# Editing a minibinder against a Zygosaccharomyces transferase domain protein

An isoleucine on the target touches both helices at the interface of our 65-residue minibinder. Its branched, oily side chain sits in a largely helical patch with prolines, leucines, a serine and an arginine. The target is a 4'-phosphopantetheinyl transferase domain-containing protein from Zygosaccharomyces. All structures and binding changes here are computed, and none has been measured.

Target sequence: MIQRILGIGTDIVFTPRIYGLLKRFPPNGSGFRRLTAKFMHQHELQELQLLIDQKRDPTTYVAGVWATKECVWKALASFVDPKLIPPAMSVYTRLCYKTKGPGGAPILVFDSNFPITTPLHSLFYREVIYKRRLEALLSISHDKDYLVAFMMMLEDVE

Starting binder: MTKKQKAKLKEVREQIAWLKAEQARAKKDGKLSPENEKGVKEILRILENDAEAVKKGLPAQYMPD

The predicted pose of the binder on its target:
């Protein structure tokens, strides 16, 4: 198997800014749900709800998801004409999600159901994700006030 | 048809076949809501129209509007 690097993306989040946003919207309130639903996939919303139910501070998790979605956009835009990329909300909430891989490290998954839930952009998925067997490698580091994400997108080359 | 038109028609037919297979998989897995099924059927209709346009020497365009 041979892979080719198609694009990269990076993002830095000042986590106190996320904390401030989350404090404006109580976590069980409709305002909070509307805010997070703008950029989180259902898988990420479910994990967020688990943190809230456990009364854990979701700031670092939310920052990680946000940085990841920014990385996805930036990496796609480095090799796909921006006019051909689905609207940002479709990319953030339907195309992909951040989850835990082996050993608990963060990974990025492209949602294989995207062509069904977002049929308007099904051919984008076919050409960019499916036919290329696109893989997104994700690395996240955080320290006190900052979270940094890095992403590399690779295609299979025959 | 020209060689270019034949290649484009083949591509559009592969897109149709692929989307039908995705729809069938989603239905088998219980992941095809009525709303999504309606949306997928509309895209399939548009792609079938694109196949007919290509046969007539017109450009195939995925126009979801």
């Amino acid at each position: 198997m041979i892979q080719r690097i198609l694009g990269i993306g990076t993002d830095i989040v000042f986590t106190p800014r996320i904390y401030g946003l989350l404090k404006r919207f109580p976590p069980n309130g409709s305002g909070f749900r509307r805010l997070t639903a703008k950029f989180m996939h259902q898988h990420e919303l479910q994990e967020l709800q688990l943190l809230i139910d456990q009364k854990r501070d979701p700031t670092t998790y939310v920052a990680g998801v946000w940085a990841t979605k920014e990385c996805v956009w930036k990496a796609l835009a480095s090799f796909v004409d921006p006019k051909l990329i689905p609207p940002a909300m479709s990319v953030y909430t339907r195309l992909c999600y951040k989850t835990k891989g082996p050993g608990g490290a963060p990974i990025l998954v492209f949602d294989s159901n995207f062509p069904i839930t977002t049929p308007l952009h099904s051919l984008f998925y076919r050409e960019v994700i499916y036919k290329r067997r696109l893989e997104a490698l994700l690395s996240i580091s955080h320290d006190k006030d900052y979270l940094v994400a890095f992403m590399m997108m690779l295609e299979d080359v025959e | 048809m020209t060689k270019k038109q034949k290649a484009k028609l083949k591509e559009v037919r592969e897109q149709i076949a692929w989307l039908k297979a995705e729809q069938a998989r989603a239905k088998k897995d219980g992941k095809l809501s009525p709303e999504n099924e309606k949306g997928v059927k509309e895209i399939l209709r548009i792609l079938e129209n694109d196949a007919e346009a290509v046969k007539k020497g017109l450009p195939a365009q995925y126009m979801p509007d």

Each mutant is built on the best design so far, called the template.

## Mutant 1: A26M

Binder Ala26, in helix 1, rests against that isoleucine, target Ile116. Modelled in complex with the target, the A26M mutant is seemingly a far weaker binder. It has no reliable pose, so we can only infer that methionine is too long for the space.

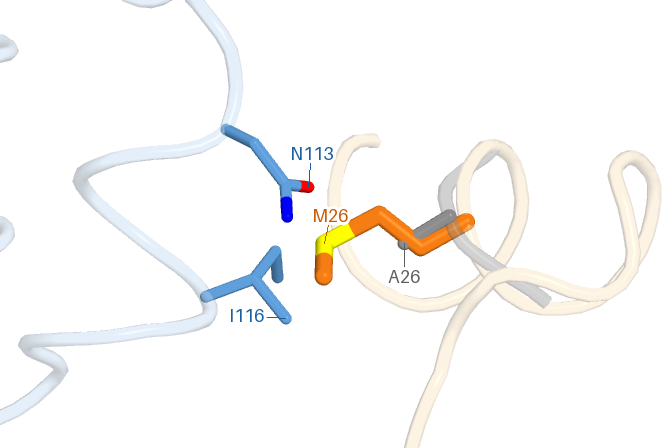
A26M overlaid on the template's pose, with the old side chain gray, the new one orange, and target Asn113 and Ile116 blue. These views use one predicted model apiece and draw its polar contacts as dashes; some don't hold up in repeat predictions, and the text doesn't count them.

## Mutant 2: E22M

Binder Glu22, a turn earlier, grazes target Ser112 and Ile116. Under E22M, predicted binding is far worse. No trustworthy complex emerges, and glutamate's faint contacts do not explain so large a loss.

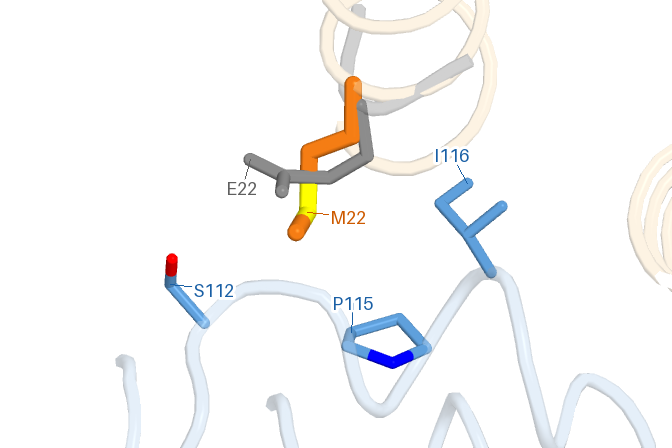
E22M superimposed on the template's pose, beside target Ser112, Pro115 and Ile116.

## Mutant 3: N36W

Binder Asn36 meets target Ile116 from helix 2. If the binder takes on N36W, its engagement with the target is expected to be severely impaired. Its placement becomes uncertain, perhaps because an indole ring cannot fit where a small amide sits.

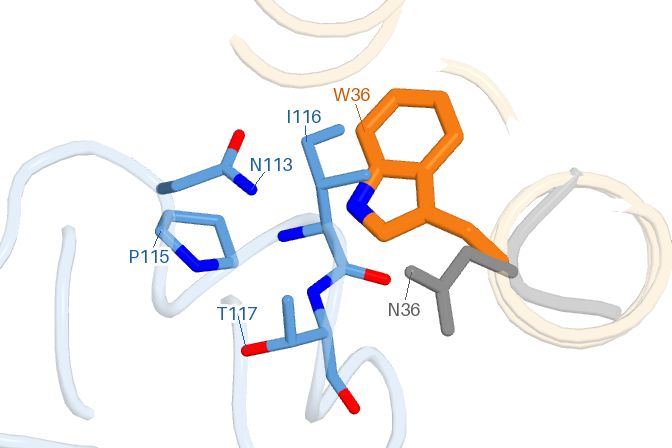
N36W in the template's pose, with target Asn113, Pro115, Ile116 and Thr117.

## Mutant 4: A26L

Leucine now replaces binder Ala26 against target Ile116. The A26L mutant is predicted to bind much less strongly than the template. No dependable pose results. Leucine, like methionine, matches isoleucine's hydrophobicity, which suggests that size is the trouble.

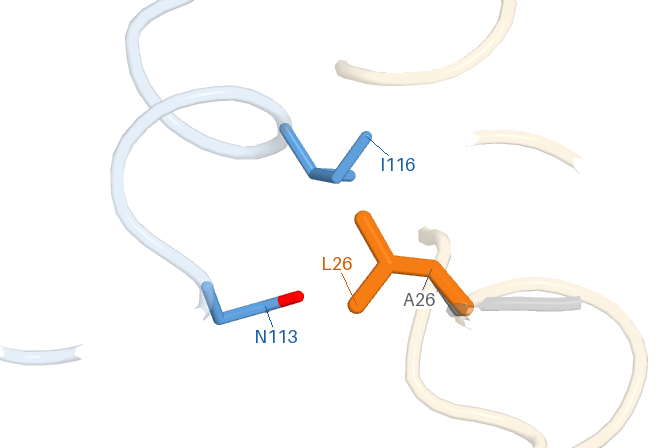
A26L laid onto the template's pose, near target Asn113 and Ile116.

## Mutant 5: L19D and L32K

Binder Leu19, in helix 1, brushes target Pro115 and Ser122, while the binder's loop residue Leu32 skims target Ile116. Checked in silico, L19D with L32K looks like a major downgrade. The complex is too uncertain to read. Swapping leucines for charges may disturb the binder's own packing, though neither edit is tested alone.

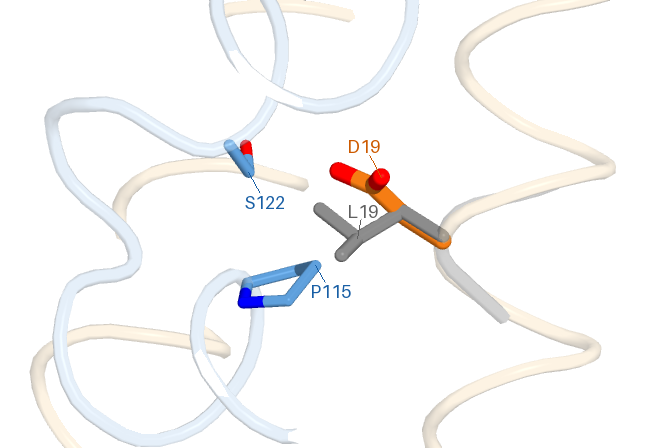
L19D overlaid on the template's pose, with target Pro115 and Ser122.

## Mutant 6: Q15I and W18Q

In helix 1, binder Gln15 lies against target Leu123 and Arg126, and binder Trp18 spreads across target Pro115, Ser122, Tyr125, Arg126 and Tyr130. The modelled Q15I and W18Q mutant is seemingly a far weaker binder. It cannot be placed with confidence. Losing the broad indole surface is a plausible cause, but Q15I may contribute. The starting binder remains the template.

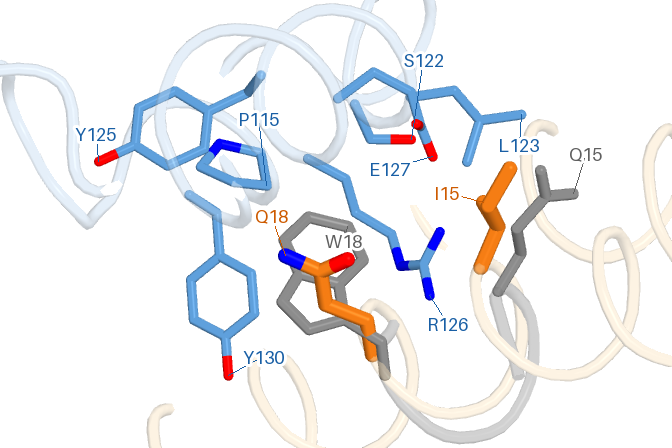
W18Q and Q15I in the template's pose, with target residues including Pro115, Leu123, Tyr125, Arg126 and Tyr130.

## Mutant 7: Q23K and G39A

Binder Gln23, in helix 1, just reaches target Ile116, and binder Gly39, in helix 2, grazes target Pro119. Under Q23K and G39A, predicted binding is better, and this mutant becomes the template.

Lys23 stays marginal, whereas Ala39 settles onto Pro119. Binder Gln15 and Tyr62 gain hydrogen bonds to target Ser122, and Tyr62 another to the backbone of target Leu123, while Gln15 stops packing against target Arg126. Alanine's methyl plausibly fills a gap and steadies the helix, but the two edits share the credit.

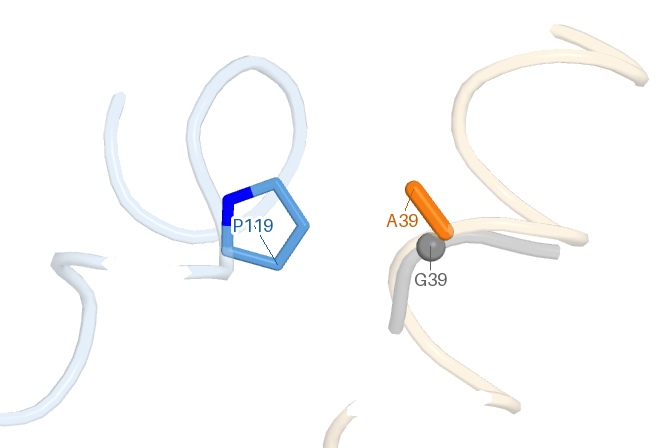
G39A beside target Pro119.

## Mutant 8: Q15Y and K31Y

Binder Gln15 now hydrogen-bonds to target Ser122 and leans on Leu123. Binder Lys31, in a loop, brushes target Asn113 and Ile116. With Q15Y and K31Y, engagement is expected to be greatly impaired.

Tyr15 keeps glutamine's contacts, bonds to the Leu123 backbone and reaches target Arg126. Tyr31 only skims Asn113, and binder Glu22 moves against Ile116. However, the template's salt bridge from binder Glu14 to Arg126 disappears, and binder Tyr62 loses its packing on target Leu120 and its Ser122 bond. These losses may outweigh the local gains.

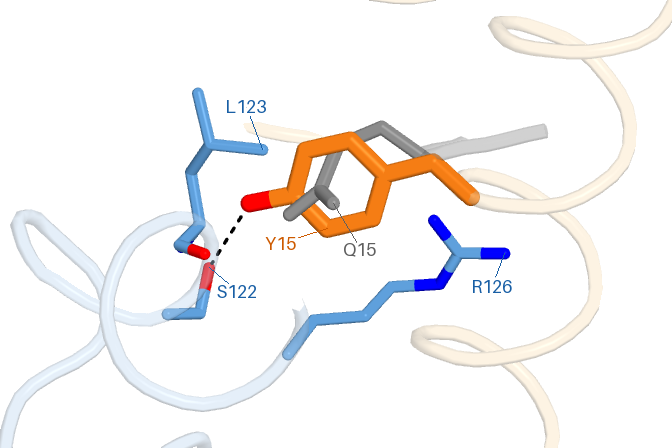
Q15Y with target Ser122, Leu123 and Arg126.

## Mutant 9: Q15I and K31N

The same binder residues change: Gln15, on target Ser122 and Leu123, and Lys31, near target Asn113 and Ile116. In the prediction, the Q15I and K31N mutant binds far less strongly than the template. Asn31 stays peripheral. Ile15 meets target Leu123 and Arg126 but cannot bond to Ser122, and the same Glu14 and Tyr62 contacts vanish, casting suspicion on position 15.

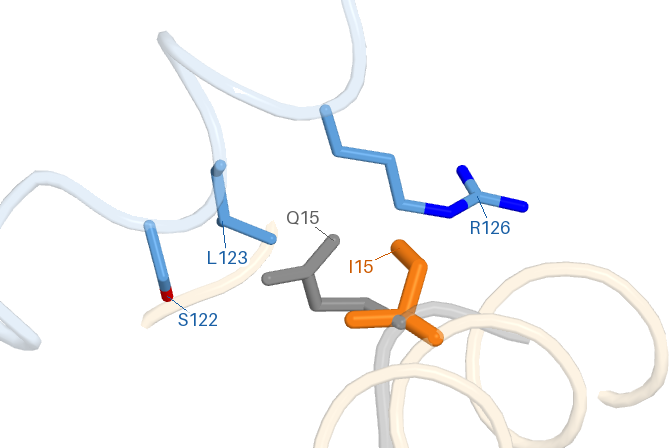
Q15I beside target Ser122, Leu123 and Arg126.

## Mutant 10: Q15I

Here only binder Gln15, the partner of target Ser122 and Leu123, changes. Checked in silico, Q15I looks like a large downgrade. Ile15 again trades the Ser122 bond for packing on target Arg126. The Glu14 salt bridge goes, and binder Ile43 and Tyr62 stop packing against target Leu120. This edit alone is enough, probably because a nonpolar, β-branched side chain disrupts the surrounding polar network.

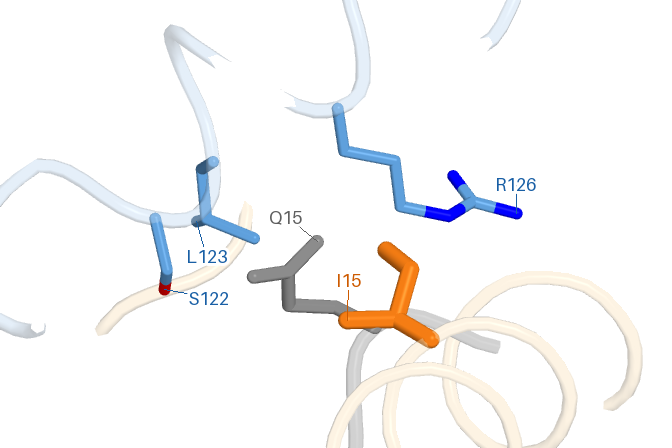
The single edit Q15I, with target Ser122, Leu123 and Arg126.

## Mutant 11: L19H and I43R

Binder Leu19 lightly touches target Pro115 and Ser122, and binder Ile43, in helix 2, covers target Pro119 and Leu120. Modelled with the target, the L19H and I43R mutant seems a much weaker binder.

The pose shifts, with His19 against target Leu123 and Arg43 hydrogen-bonded to target His121 and the Leu120 backbone. Binder Glu14 loses its salt bridge, Gln15 its bond to Ser122, and Trp18 its packing there. Either polar replacement might pull the interface out of register.

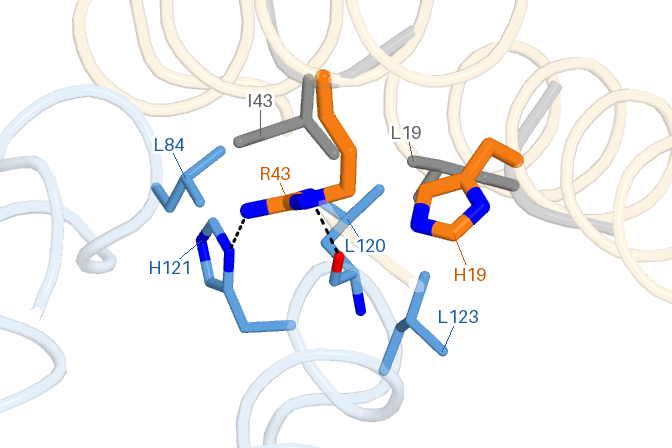
I43R and L19H, with the old binder laid onto the new pose, near target Leu84, Leu120, His121 and Leu123.

## Mutant 12: Q15T and V40Y

Binder Gln15 contacts target Ser122 and Leu123, while binder Val40, in helix 2, nestles against target Ile116 and Pro119. Under Q15T and V40Y, computed binding is far worse.

Thr15 bonds to target Arg126 instead, and Tyr40 keeps Pro119 but exchanges Ile116 for a bond to the backbone of target Pro115. Binder Arg25 and Asn36 gain hydrogen bonds, yet Asn36's packing on Ile116, the Glu14 salt bridge and binder Tyr62's bond to the target Leu120 backbone are lost. The new bonds apparently fail to compensate.

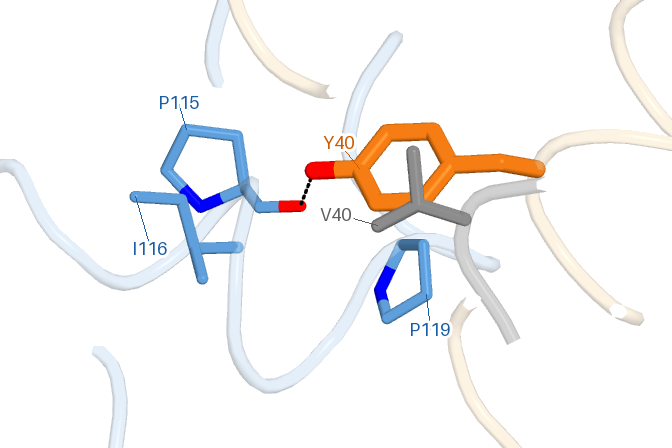
V40Y with target Pro115, Ile116 and Pro119.

## Mutant 13: N36Y

In this template, binder Asn36 lies against target Ile116 and Thr117. If the binder takes on N36Y, its predicted engagement is sharply impaired. As with tryptophan, no credible pose emerges, suggesting too little room for an aromatic ring.

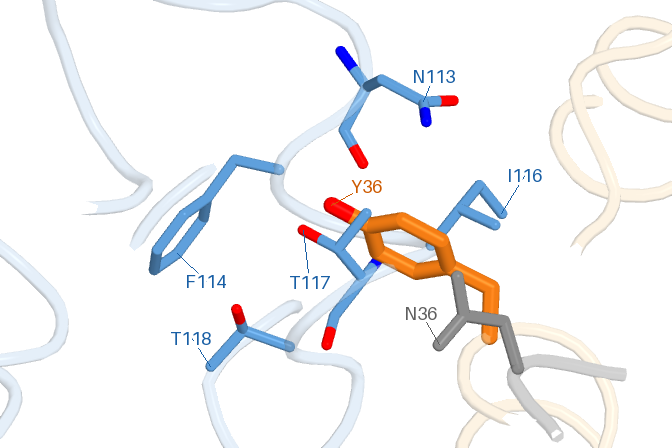
N36Y overlaid on the template's pose, with target Asn113, Phe114, Ile116, Thr117 and Thr118.

## Mutant 14: Q15H

Histidine replaces binder Gln15 at target Ser122 and Leu123. The modelled Q15H mutant seems to bind more strongly than the template, and takes its place.

His15 retains the Ser122 hydrogen bond while packing against Ser122, Leu123 and target Arg126. The Glu14 salt bridge, lost in the tyrosine, isoleucine and threonine mutants, survives. A compact, polar ring probably adds surface without displacing its neighbours.

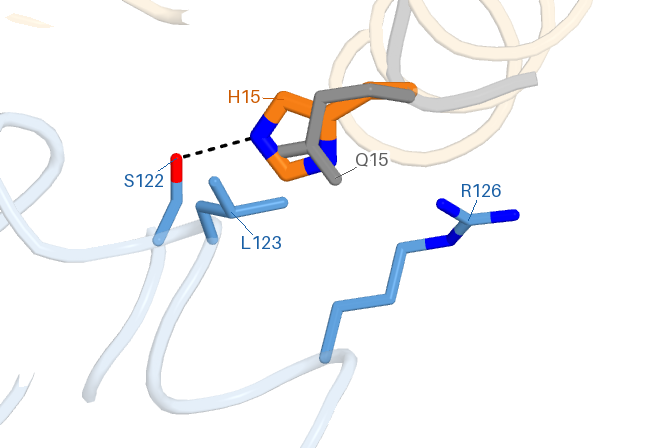
Q15H with target Ser122, Leu123 and Arg126.

## Mutant 15: A26S and Y62F

Binder Ala26 touches target Ile116. Binder Tyr62, in a loop, lies on target Leu120 and Leu123 and hydrogen-bonds to Ser122 and the backbones of all three. Checked in silico, A26S with Y62F looks like a wash, so the template stays.

Ser26 keeps Ile116 and bonds to target Asn113, consistent with small residues fitting here. Phe62 retains only Leu120 packing. Either tyrosine's bonds add little net benefit, or serine offsets their loss.

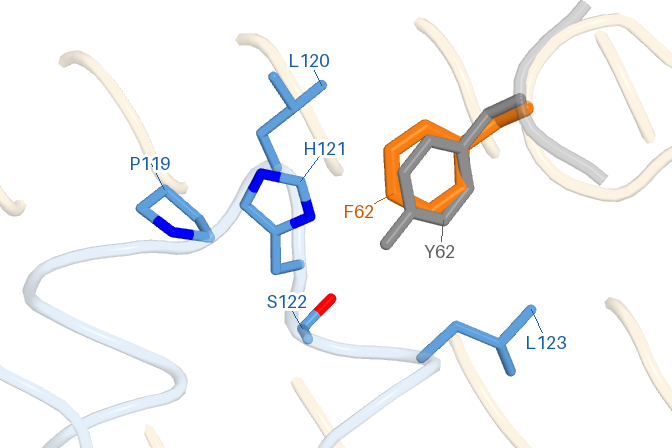
Y62F with target Pro119, Leu120, His121, Ser122 and Leu123.

## Mutant 16: K38E

Binder Lys38, in helix 2, has no lasting target contact. The modelled K38E mutant is seemingly no different as a binder, and is not kept. Glu38 also stays clear of the target, which probably explains why reversing the charge matters so little.

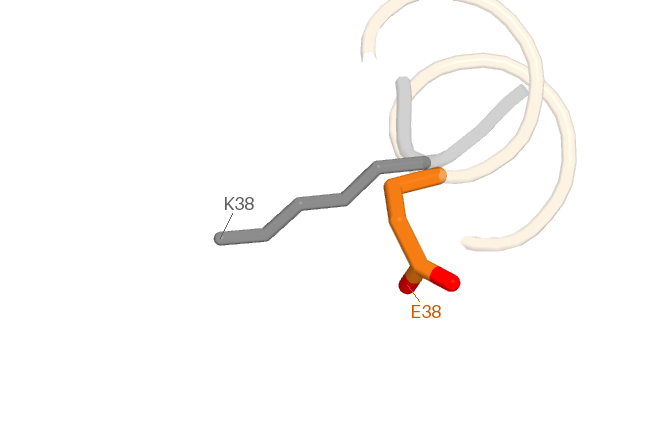
K38E, with no target residue near enough to draw.

## Mutant 17: I43M

Binder Ile43 sits on target Pro119 and Leu120. Under I43M, predicted binding is essentially unaffected, and the template stands. Met43 covers the same pair, suggesting that another hydrophobe of similar size suffices. The Glu14 salt bridge and binder Tyr62's bond to target Ser122 disappear, so their loss alone is unlikely to explain earlier setbacks.

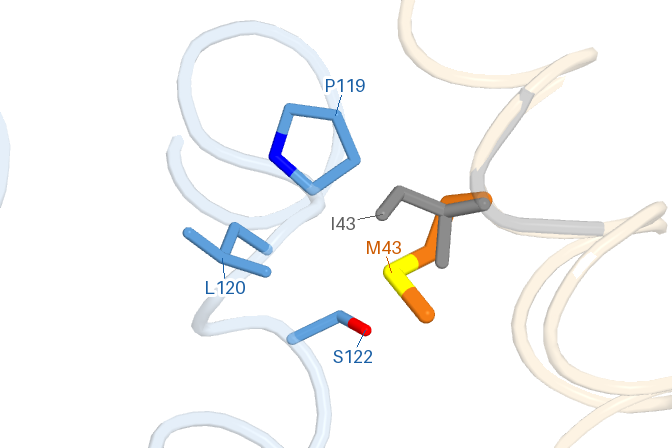
I43M with target Pro119, Leu120 and Ser122.

## The design with Q15H, Q23K and G39A

Mutant 14 is the overall best, with a confidently modelled interface and far better predicted binding than the start.

Final binder: MTKKQKAKLKEVREHIAWLKAEKARAKKDGKLSPENEKAVKEILRILENDAEAVKKGLPAQYMPD

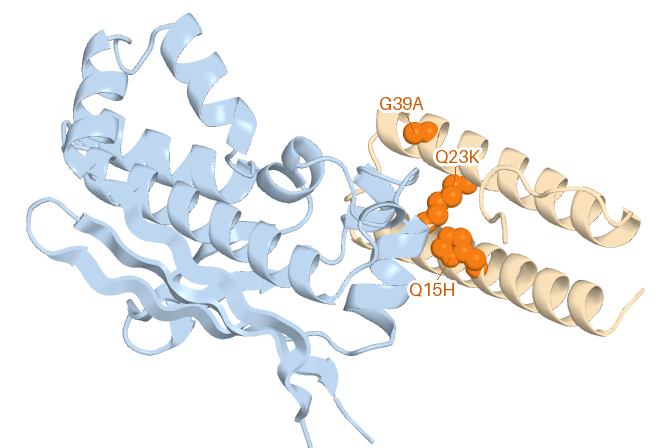
The final complex, with the target pale blue, the binder pale orange, and the side chains changed by Q15H, Q23K and G39A as orange spheres.

## What this target wants

The predictions favor a compact, hydrogen-bonding ring at binder position 15, facing target Ser122, Leu123 and Arg126. Beside it, binder Trp18 supplies broad aromatic packing, though it is never edited alone, and Glu14 adds a seemingly dispensable salt bridge. Target Pro119 suits modest hydrophobes: binder Ala39, Val40, and isoleucine or methionine at 43. Target Ile116 suits small partners: alanine or serine at binder position 26 and asparagine at 36. From the binder's loops, Lys31 meets target Asn113, Tyr62 covers target Leu120 and Leu123, and Met63 joins it on Leu123.

The predictions disfavor bulk at binder positions 26 and 36, isoleucine at 15 and methionine at 22. Paired edits also suggest caution with polar replacements for Trp18, Leu19, Leu32 or Ile43, and with a large ring at 40, even when new hydrogen bonds appear.